# Editing a minibinder against UPF0102 protein THEYE_A1950

The target is UPF0102 protein THEYE_A1950 from Thermodesulfovibrio yellowstonii.

Target sequence: MARIELGKEGEKLAIDYLLTKGYKILEKNFRTPFGEIDIIAKDGNFIVIIEVKRRLSDKFGKPELSVNYTKQQKLKKLALYYISMLKKEYPVRFDVIAINDKKIEHIENAFF

Starting binder: QDPMFVFFQRAARQFDIENLRELLEMLRGLVRRMKASGDADPAQIRRAERGIAFLERLIEEMERQ

Predicted structure:
């Protein structure tokens, strides 16, 4: 329960941030039997696949900004599936939004 | 050159075999649904089928190694 609520709060903060920056939110929690994408947004002409990372209050400090290789492969796979459903072609990028105690760090083109 | 297809190929070449097989099944399912609906844009179907063919070829290459 608490972990789910904190995840939802983190995603809400990320969405509010993105809207403030002029992004269009296309999907929240895009789910398949093979995994999910936290946020899919549009920034100008880009389809942006966004991983939200956050840390519960603990002793380790700010959230880790990198996305491990296994997760990167899953996100790329899901992105390829998502864009195959689209009628138009768009460039794609992968971003990370890291949240620590309501502070937001947005890393564009975090991996590929 | 189709930039989205180049992106597709680049990303797919980085996958392990398990992720390639999963994506192949997802796209095969997608194409089946598009054909069954009767509403699908033929260009969408062709793009998805092109991706399927690429994945099949890539998996065959990996299995020979």
């Amino acid at each position: 329960m608490a972990r789910i609520e904190l995840g939802k709060e983190g995603e809400k903060l990320a969405i509010d941030y993105l809207l403030t920056k002029g992004y269009k939110i296309l999907e929240k929690n895009f789910r398949t039997p093979f995994g999910e994408i936290d946020i899919i947004a549009k920034d100008g002409n880009f389809i942006v696949i966004i991983e939200v990372k956050r840390r519960l209050s603990d002793k380790f400090g700010k959230p880790e900004l990198s996305v491990n290789y296994t997760k990167q492969q899953k996100l790329k796979k899901l992105a390829l599936y998502y864009i195959s459903m689209l009628k138009k072609e768009y460039p794609v990028r992968f971003d990370v939004i890291a949240i620590n105690d309501k502070k937001i760090e947005h890393i564009e083109n975090a991996f590929f | 050159q189709d930039p989205m297809f180049v992106f597709f190929q680049r990303a797919a070449r980085q996958f392990d075999i398990e992720n390639l097989r999963e994506l192949l099944e997802m796209l095969r399912g997608l194409v089946r649904r598009m054909k069954a609906s009767g509403d699908a844009d033929p260009a969408q179907i062709r793009r998805a089928e092109r991706g399927i063919a690429f994945l099949e070829r890539l998996i065959e290459e990996m299995e020979r190694q």

All structures and binding effects described here are predicted by computation, not measured in a laboratory.

Mutant 1. The edit is L30H, in the binder's second helix, where leucine packs against the target's Y81, S84 and M85. When it is modeled, the complex is greatly destabilized. Histidine keeps only M85, probably because a polar ring fits this largely hydrophobic patch poorly. The starting design remains the best design so far.

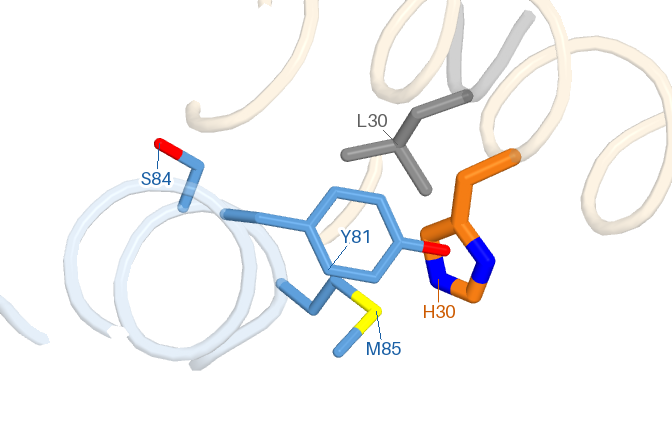
L30H beside the target's Y81, S84 and M85, with the old side chain gray, the new one orange and target residues blue. The close-ups each come from a single predicted structure, whose polar contacts are dashed; the description keeps to bonds found in a majority of the models.

Mutant 2. In E22V+L30G, the same leucine changes along with E22, which lies against the target's F34 and forms a salt bridge with its K77. This binder is predicted to be a far weaker hit than the best design so far. No reliable bound structure emerges. Valine cannot form the bridge and glycine has no side chain to pack, so either edit could be responsible.

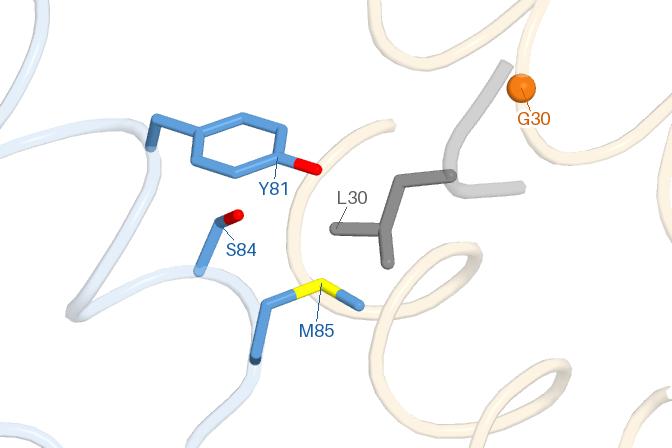
L30G with the target's Y81, S84 and M85.

Mutant 3. F7Y+L30E pairs another replacement of L30 with an edit in the first helix, where F7 contacts the target's L80, I83, V92, F94 and F112. These edits sharply lower predicted affinity. Tyrosine loses F94 and F112, while glutamate hydrogen-bonds to Y81 but leaves S84. The binder's Q14 also loses its backbone hydrogen bonds. Added polarity at two packing sites may cost more than one new bond repays.

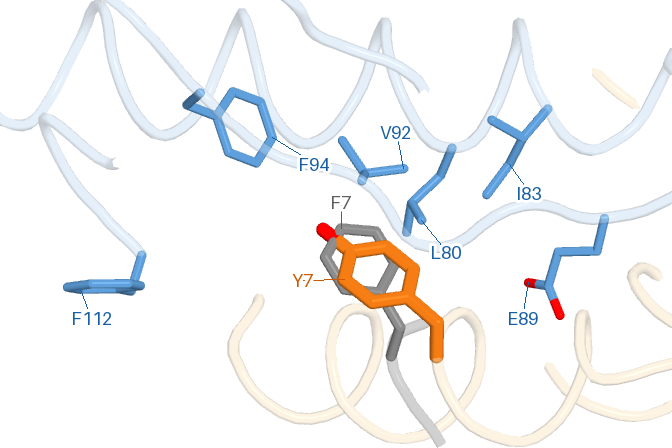
F7Y with the target's L80, I83, E89, V92, F94 and F112.

Mutant 4. A11S+R47L changes a first-helix alanine touching the target's L80 and F112, and a third-helix arginine that hydrogen-bonds to the backbone of its L86 and K87. When the pair is modeled, the complex is destabilized. Serine retains only L80, and leucine rests on K88 without arginine's bonds. Either loss might outweigh the new contacts that appear nearby, at the target's K87 and E89.

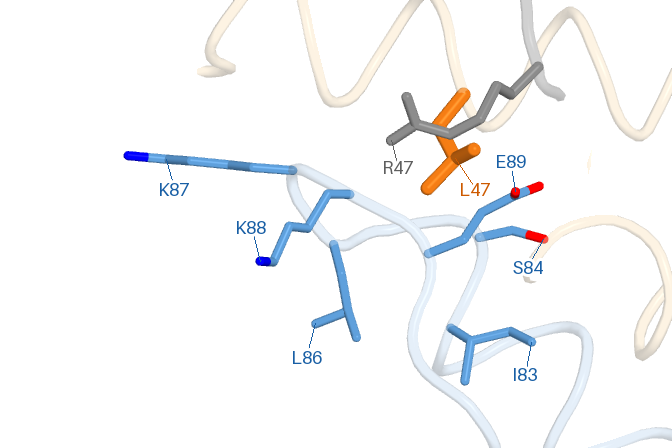
R47L with the target's I83, S84 and L86 through E89.

Mutant 5. D2N+F15W alters D2, which sits near the target's like-charged E89, and the loop residue F15, which packs against its Q73, K76, K77 and L80. The mutant is computed to be a far weaker hit than the best design so far. Its placement on the target is uncertain. Removing a repulsive charge should be harmless, so tryptophan's bulk is the likelier cause, though it is not tested alone.

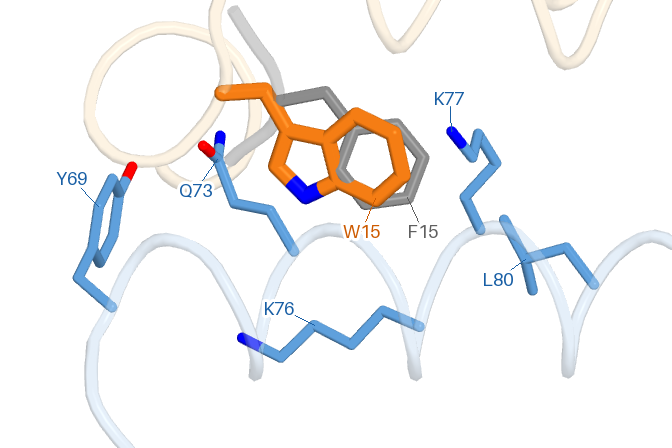
F15W laid onto the earlier design's pose, with the target's Y69, Q73, K76, K77 and L80.

Mutant 6. E22R+L30E edits the binder's partner for the target's K77 and the leucine over its Y81 and M85. Together they greatly reduce predicted affinity. The model finds no dependable binding arrangement. Arginine would face a like charge and glutamate would bring charge to a hydrophobic patch, both plausible penalties.

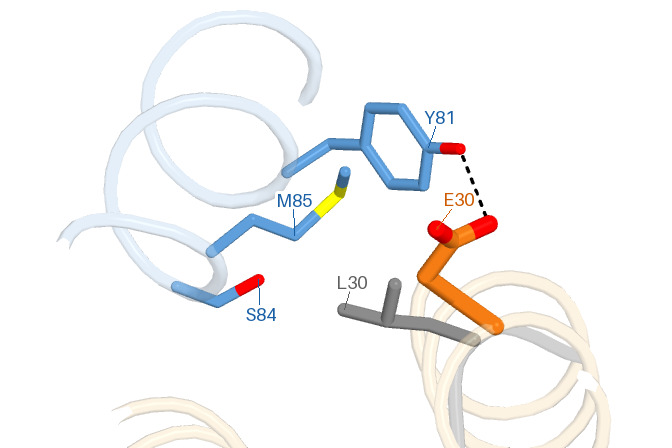
L30E with the target's Y81, S84 and M85.

Mutant 7. F8K replaces a first-helix phenylalanine whose only target partner is L80. When F8K is modeled, the complex is severely destabilized. No convincing docked structure remains. So small a contact hardly explains this; the ring may also support the binder's fold, or lysine may be unwelcome on this lysine-rich target helix.

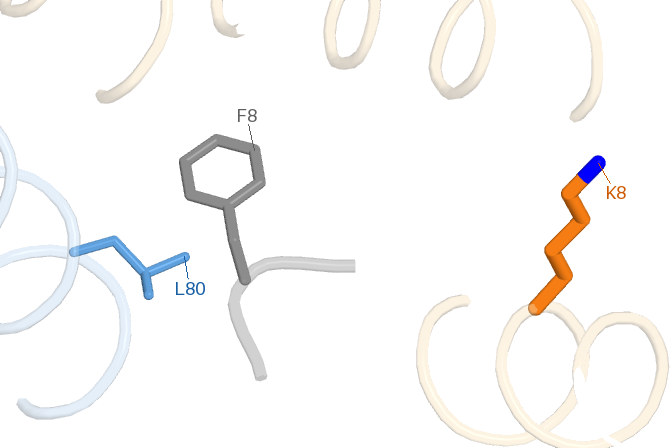
F8K laid onto the earlier design's pose, with the target's L80.

Mutant 8. A11V+G51S changes the alanine beside the target's L80 and F112, and a third-helix glycine with no steady target contact. This binder is a stronger predicted hit than the best design so far, and both edits carry forward. Valine packs against K76 and L80, although both it and the binder's F7 lose F112. S51 stays clear of the target. Valine may fill the space better, or serine may steady the helix; their shares are unknown.

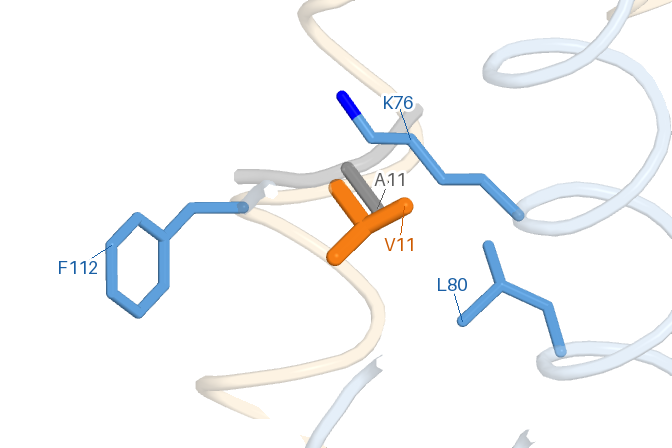
A11V with the target's K76, L80 and F112.

Mutant 9. F15Y+D16E edits two loop neighbors, the ring against the target's Q73, K76, K77 and L80, and an aspartate that only grazes Q73. The effect is a steep drop in predicted affinity. The binder cannot be placed with confidence. Both side chains grow, so crowding is possible, but there are no trustworthy contacts to confirm it.

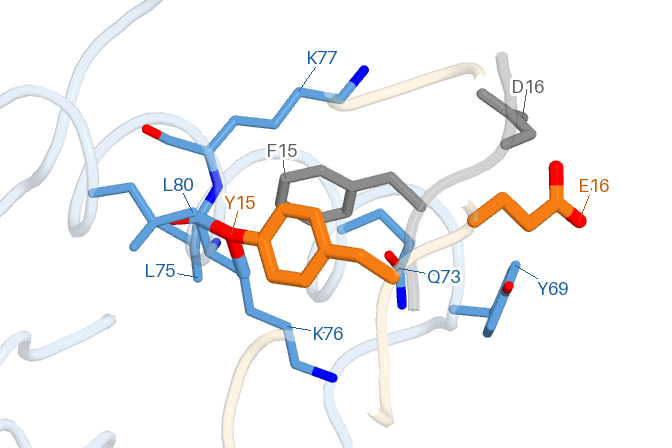
F15Y+D16E with the target's Y69, Q73, L75, K76, K77 and L80.

Mutant 10. F7N+V11A replaces the ring on the target's L80, I83 and V92, and reverts the valine on its K76 and L80. When these edits are modeled, the complex becomes less stable. Asparagine touches only E89, alanine keeps only L80, and the binder's Q14 loses its bonds to the target's Q73 and K76. Smaller side chains probably leave the hydrophobic surface underfilled.

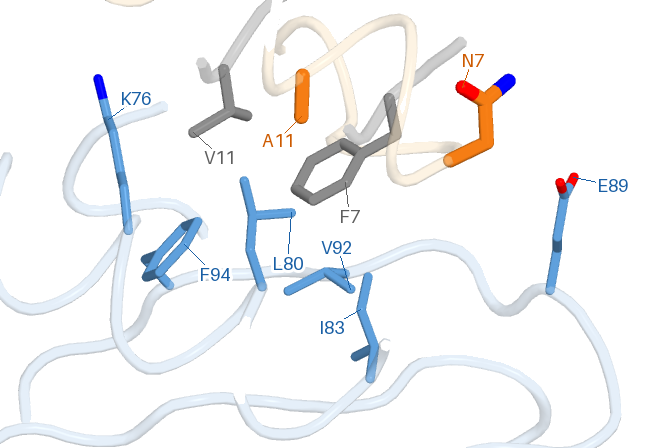
F7N+V11A with the target's K76, L80, I83, E89, V92 and F94.

Mutant 11. D2S acts alone on the aspartate near the binder's N-terminus, close to the target's E89. The binder with D2S is computed to be a stronger hit and becomes the best design so far. Serine hydrogen-bonds to E89, so the gain likely comes from exchanging repulsion for attraction.

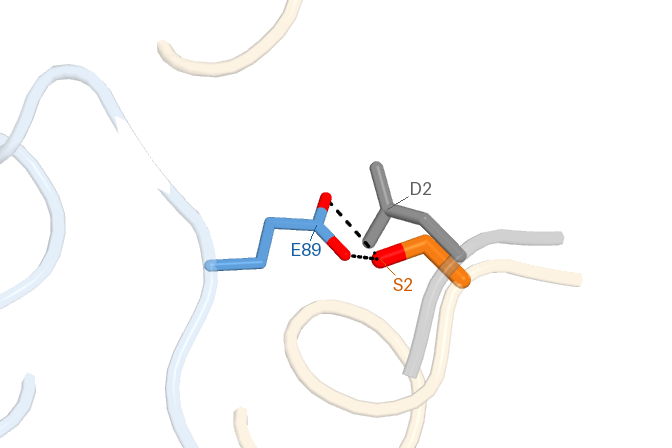
D2S with the target's E89.

Mutant 12. M4L+R33E changes a first-helix methionine packed against the target's I83, E89 and Y90, and a second-helix arginine hydrogen-bonded to its Y81. The pair cuts predicted affinity sharply. Leucine loses Y90, glutamate makes no lasting contact, and the binder's L30 slips off Y81. A loosened grip on Y81 is a plausible cause, though M4L may contribute.

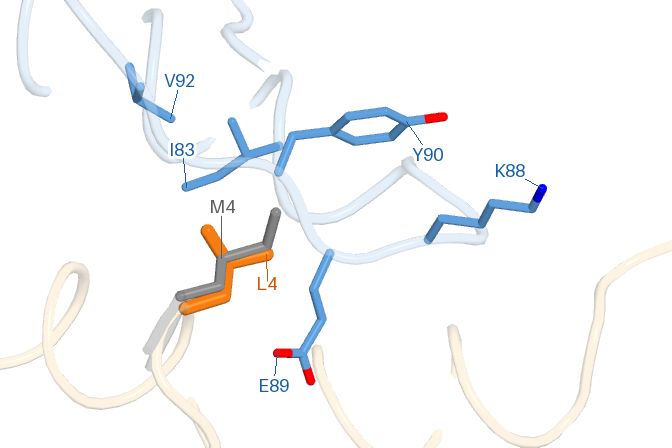
M4L with the target's I83, K88, E89, Y90 and V92.

Mutant 13. E22K reverses the charge of the glutamate that meets the target's F34 and K77. When E22K is modeled, the complex is destabilized. Lysine leaves F34 and only brushes K77. With no accompanying edit, this suggests that the salt bridge and the packing beside it matter.

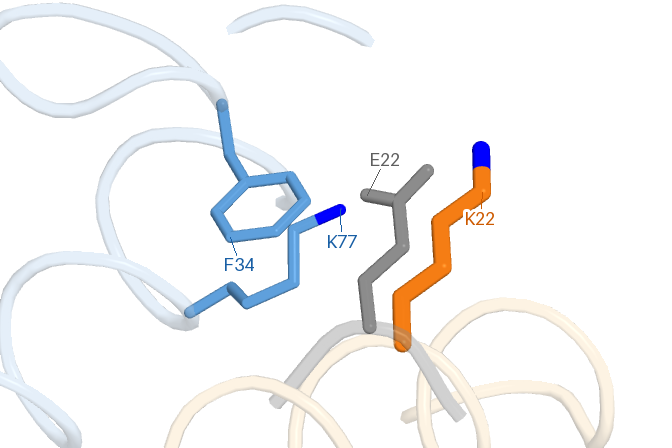
E22K with the target's F34 and K77.

Mutant 14. F15Y+E25I edits the loop phenylalanine on the target's Q73, K76, K77 and L80, plus a second-helix glutamate in marginal contact with its F34. This binder is a much weaker predicted hit than the best design so far. Tyrosine hydrogen-bonds to the backbone of Q73 and K77 but loses K76 and L80, while isoleucine finds no stable partner. The binder's N19 and L23 also lose packing. F15Y is shared with mutant 9, hinting that its hydroxyl disturbs the fit.

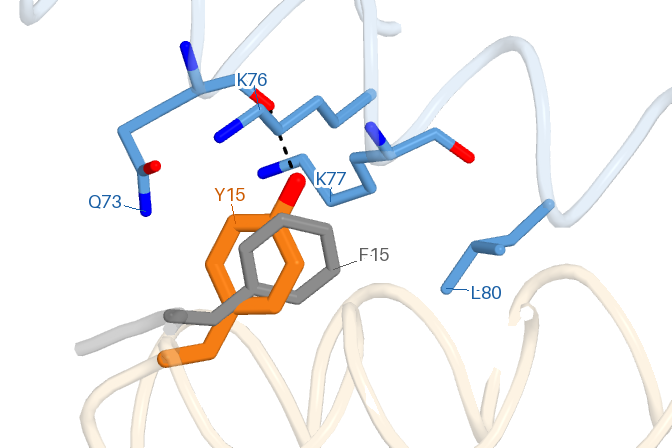
F15Y with the target's Q73, K76, K77 and L80.

Mutant 15. L27I changes a second-helix leucine resting on the target's Y81. It leaves predicted affinity about the same and is not carried forward. Isoleucine touches S84 instead, and the binder's Q44 gains packing with the target's M85. The equally sized hydrophobic side chain seems to trade one contact for another.

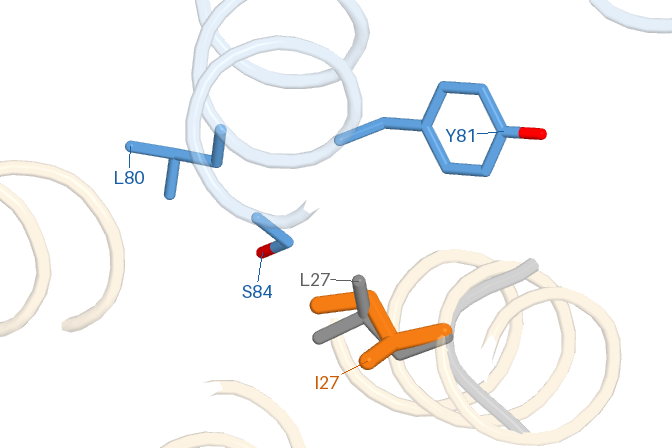
L27I with the target's L80, Y81 and S84.

Mutant 16. Q14M+E22L replaces Q14, which ends the first helix and hydrogen-bonds to the target's Q73 and K76, and the glutamate paired with its K77. When both are modeled, the complex is strongly destabilized. No credible bound structure results. Nonpolar side chains can replace neither the bond to K76 nor the salt bridge, which probably explains the loss.

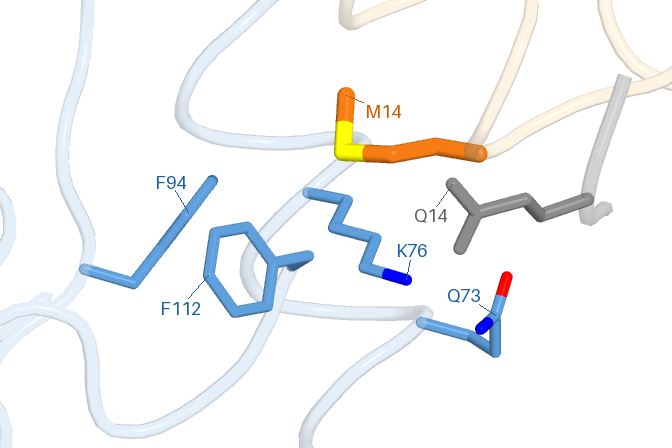
Q14M with the target's Q73, K76, F94 and F112.

Mutant 17. M4Q+F15L changes the methionine on the target's I83, E89 and Y90, and the loop ring on its Q73, K76, K77 and L80. The mutant is predicted to be a stronger hit than the best design so far, and both edits are kept. Glutamine retains I83 and E89 and hydrogen-bonds to the Y90 backbone. Leucine keeps Q73 and K77, while the binder's D16 and N19 gain contacts with Q73. The new bond, a closer-settling loop or both could account for the gain.

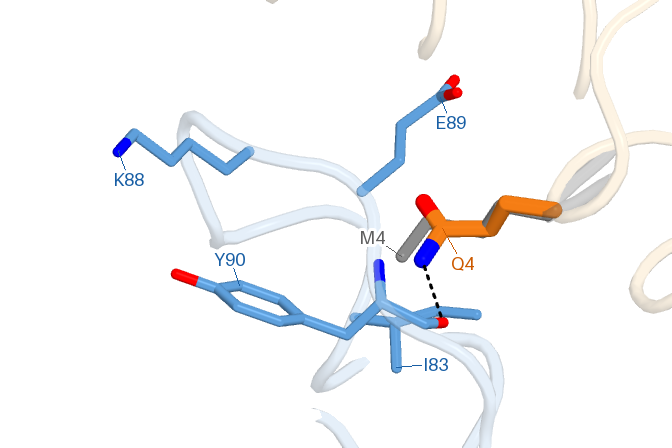
M4Q with the target's I83, K88, E89 and Y90.

Mutant 18. L15H+E22L edits the new leucine on the target's Q73 and K77, and the glutamate bridging to K77. These edits lower predicted affinity greatly. The binder's position becomes uncertain, perhaps because two of K77's partners change at once.

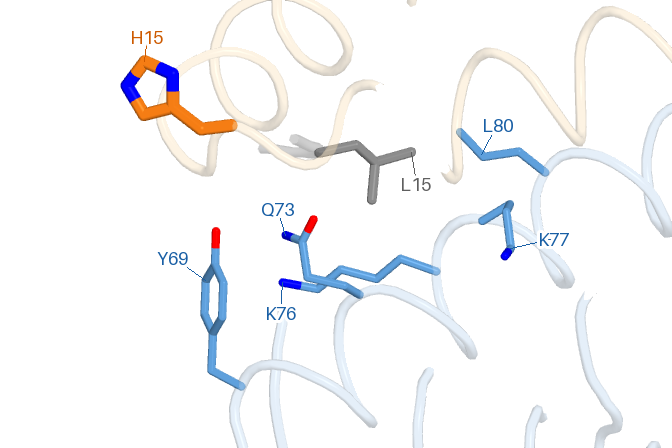
L15H laid onto the earlier design's pose, with the target's Y69, Q73, K76, K77 and L80.

Mutant 19. Q4V+D16N changes the glutamine bonded to the target's Y90 backbone and the aspartate whose backbone bonds to its Q73. When the pair is modeled, the complex is essentially unaffected, and neither edit is kept. Valine packs against E89 and Y90 but gives up the bond and I83, while asparagine adds a hydrogen bond to Q73. The changes may offset each other, or both may matter little.

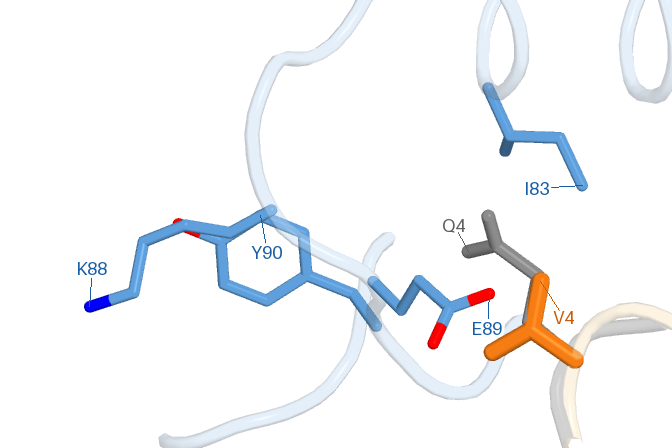
Q4V with the target's I83, K88, E89 and Y90.

The best design overall is mutant 17, carrying D2S+M4Q+A11V+F15L+G51S. It is predicted to bind far better than the starting design, with a confidently modeled interface.

Final binder: QSPQFVFFQRVARQLDIENLRELLEMLRGLVRRMKASGDADPAQIRRAERSIAFLERLIEEMERQ

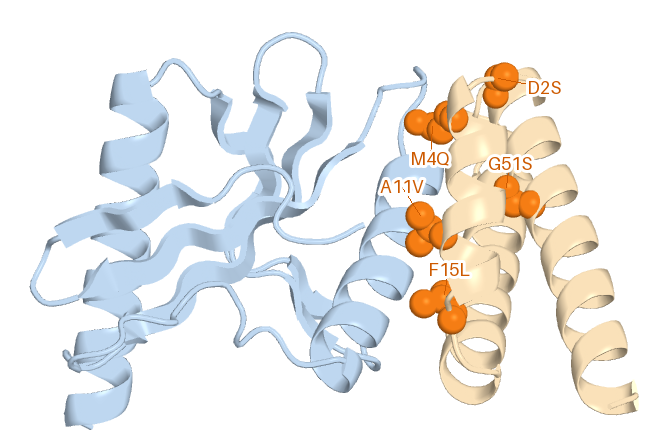
The final complex, with the target pale blue, the binder pale orange and side chains that differ from the start as orange spheres.

The predictions favor hydrophobic cover along the target helix that bears L80 and Y81. On the binder, that means phenylalanine at 7 and 8, valine at 11, leucine at 30, and leucine or isoleucine at 27. L23 and M26 also pack here but are never varied. Around this core, the predictions favor matched polar partners: binder E22 for the target's K77, S2 for E89, Q14 for K76, R33 for Y81 and R47 for the K87 backbone. Binder position 4 accommodates glutamine or valine, and position 15 suits leucine.

The predictions disfavor like charges facing the target's E89 or K77, lysine at binder position 8, polar residues or glycine at 30, and polar or larger rings at 15. The evidence is firmest at positions 2, 8, 22, 27 and 30, where edits are tested alone; the other preferences rest on paired edits.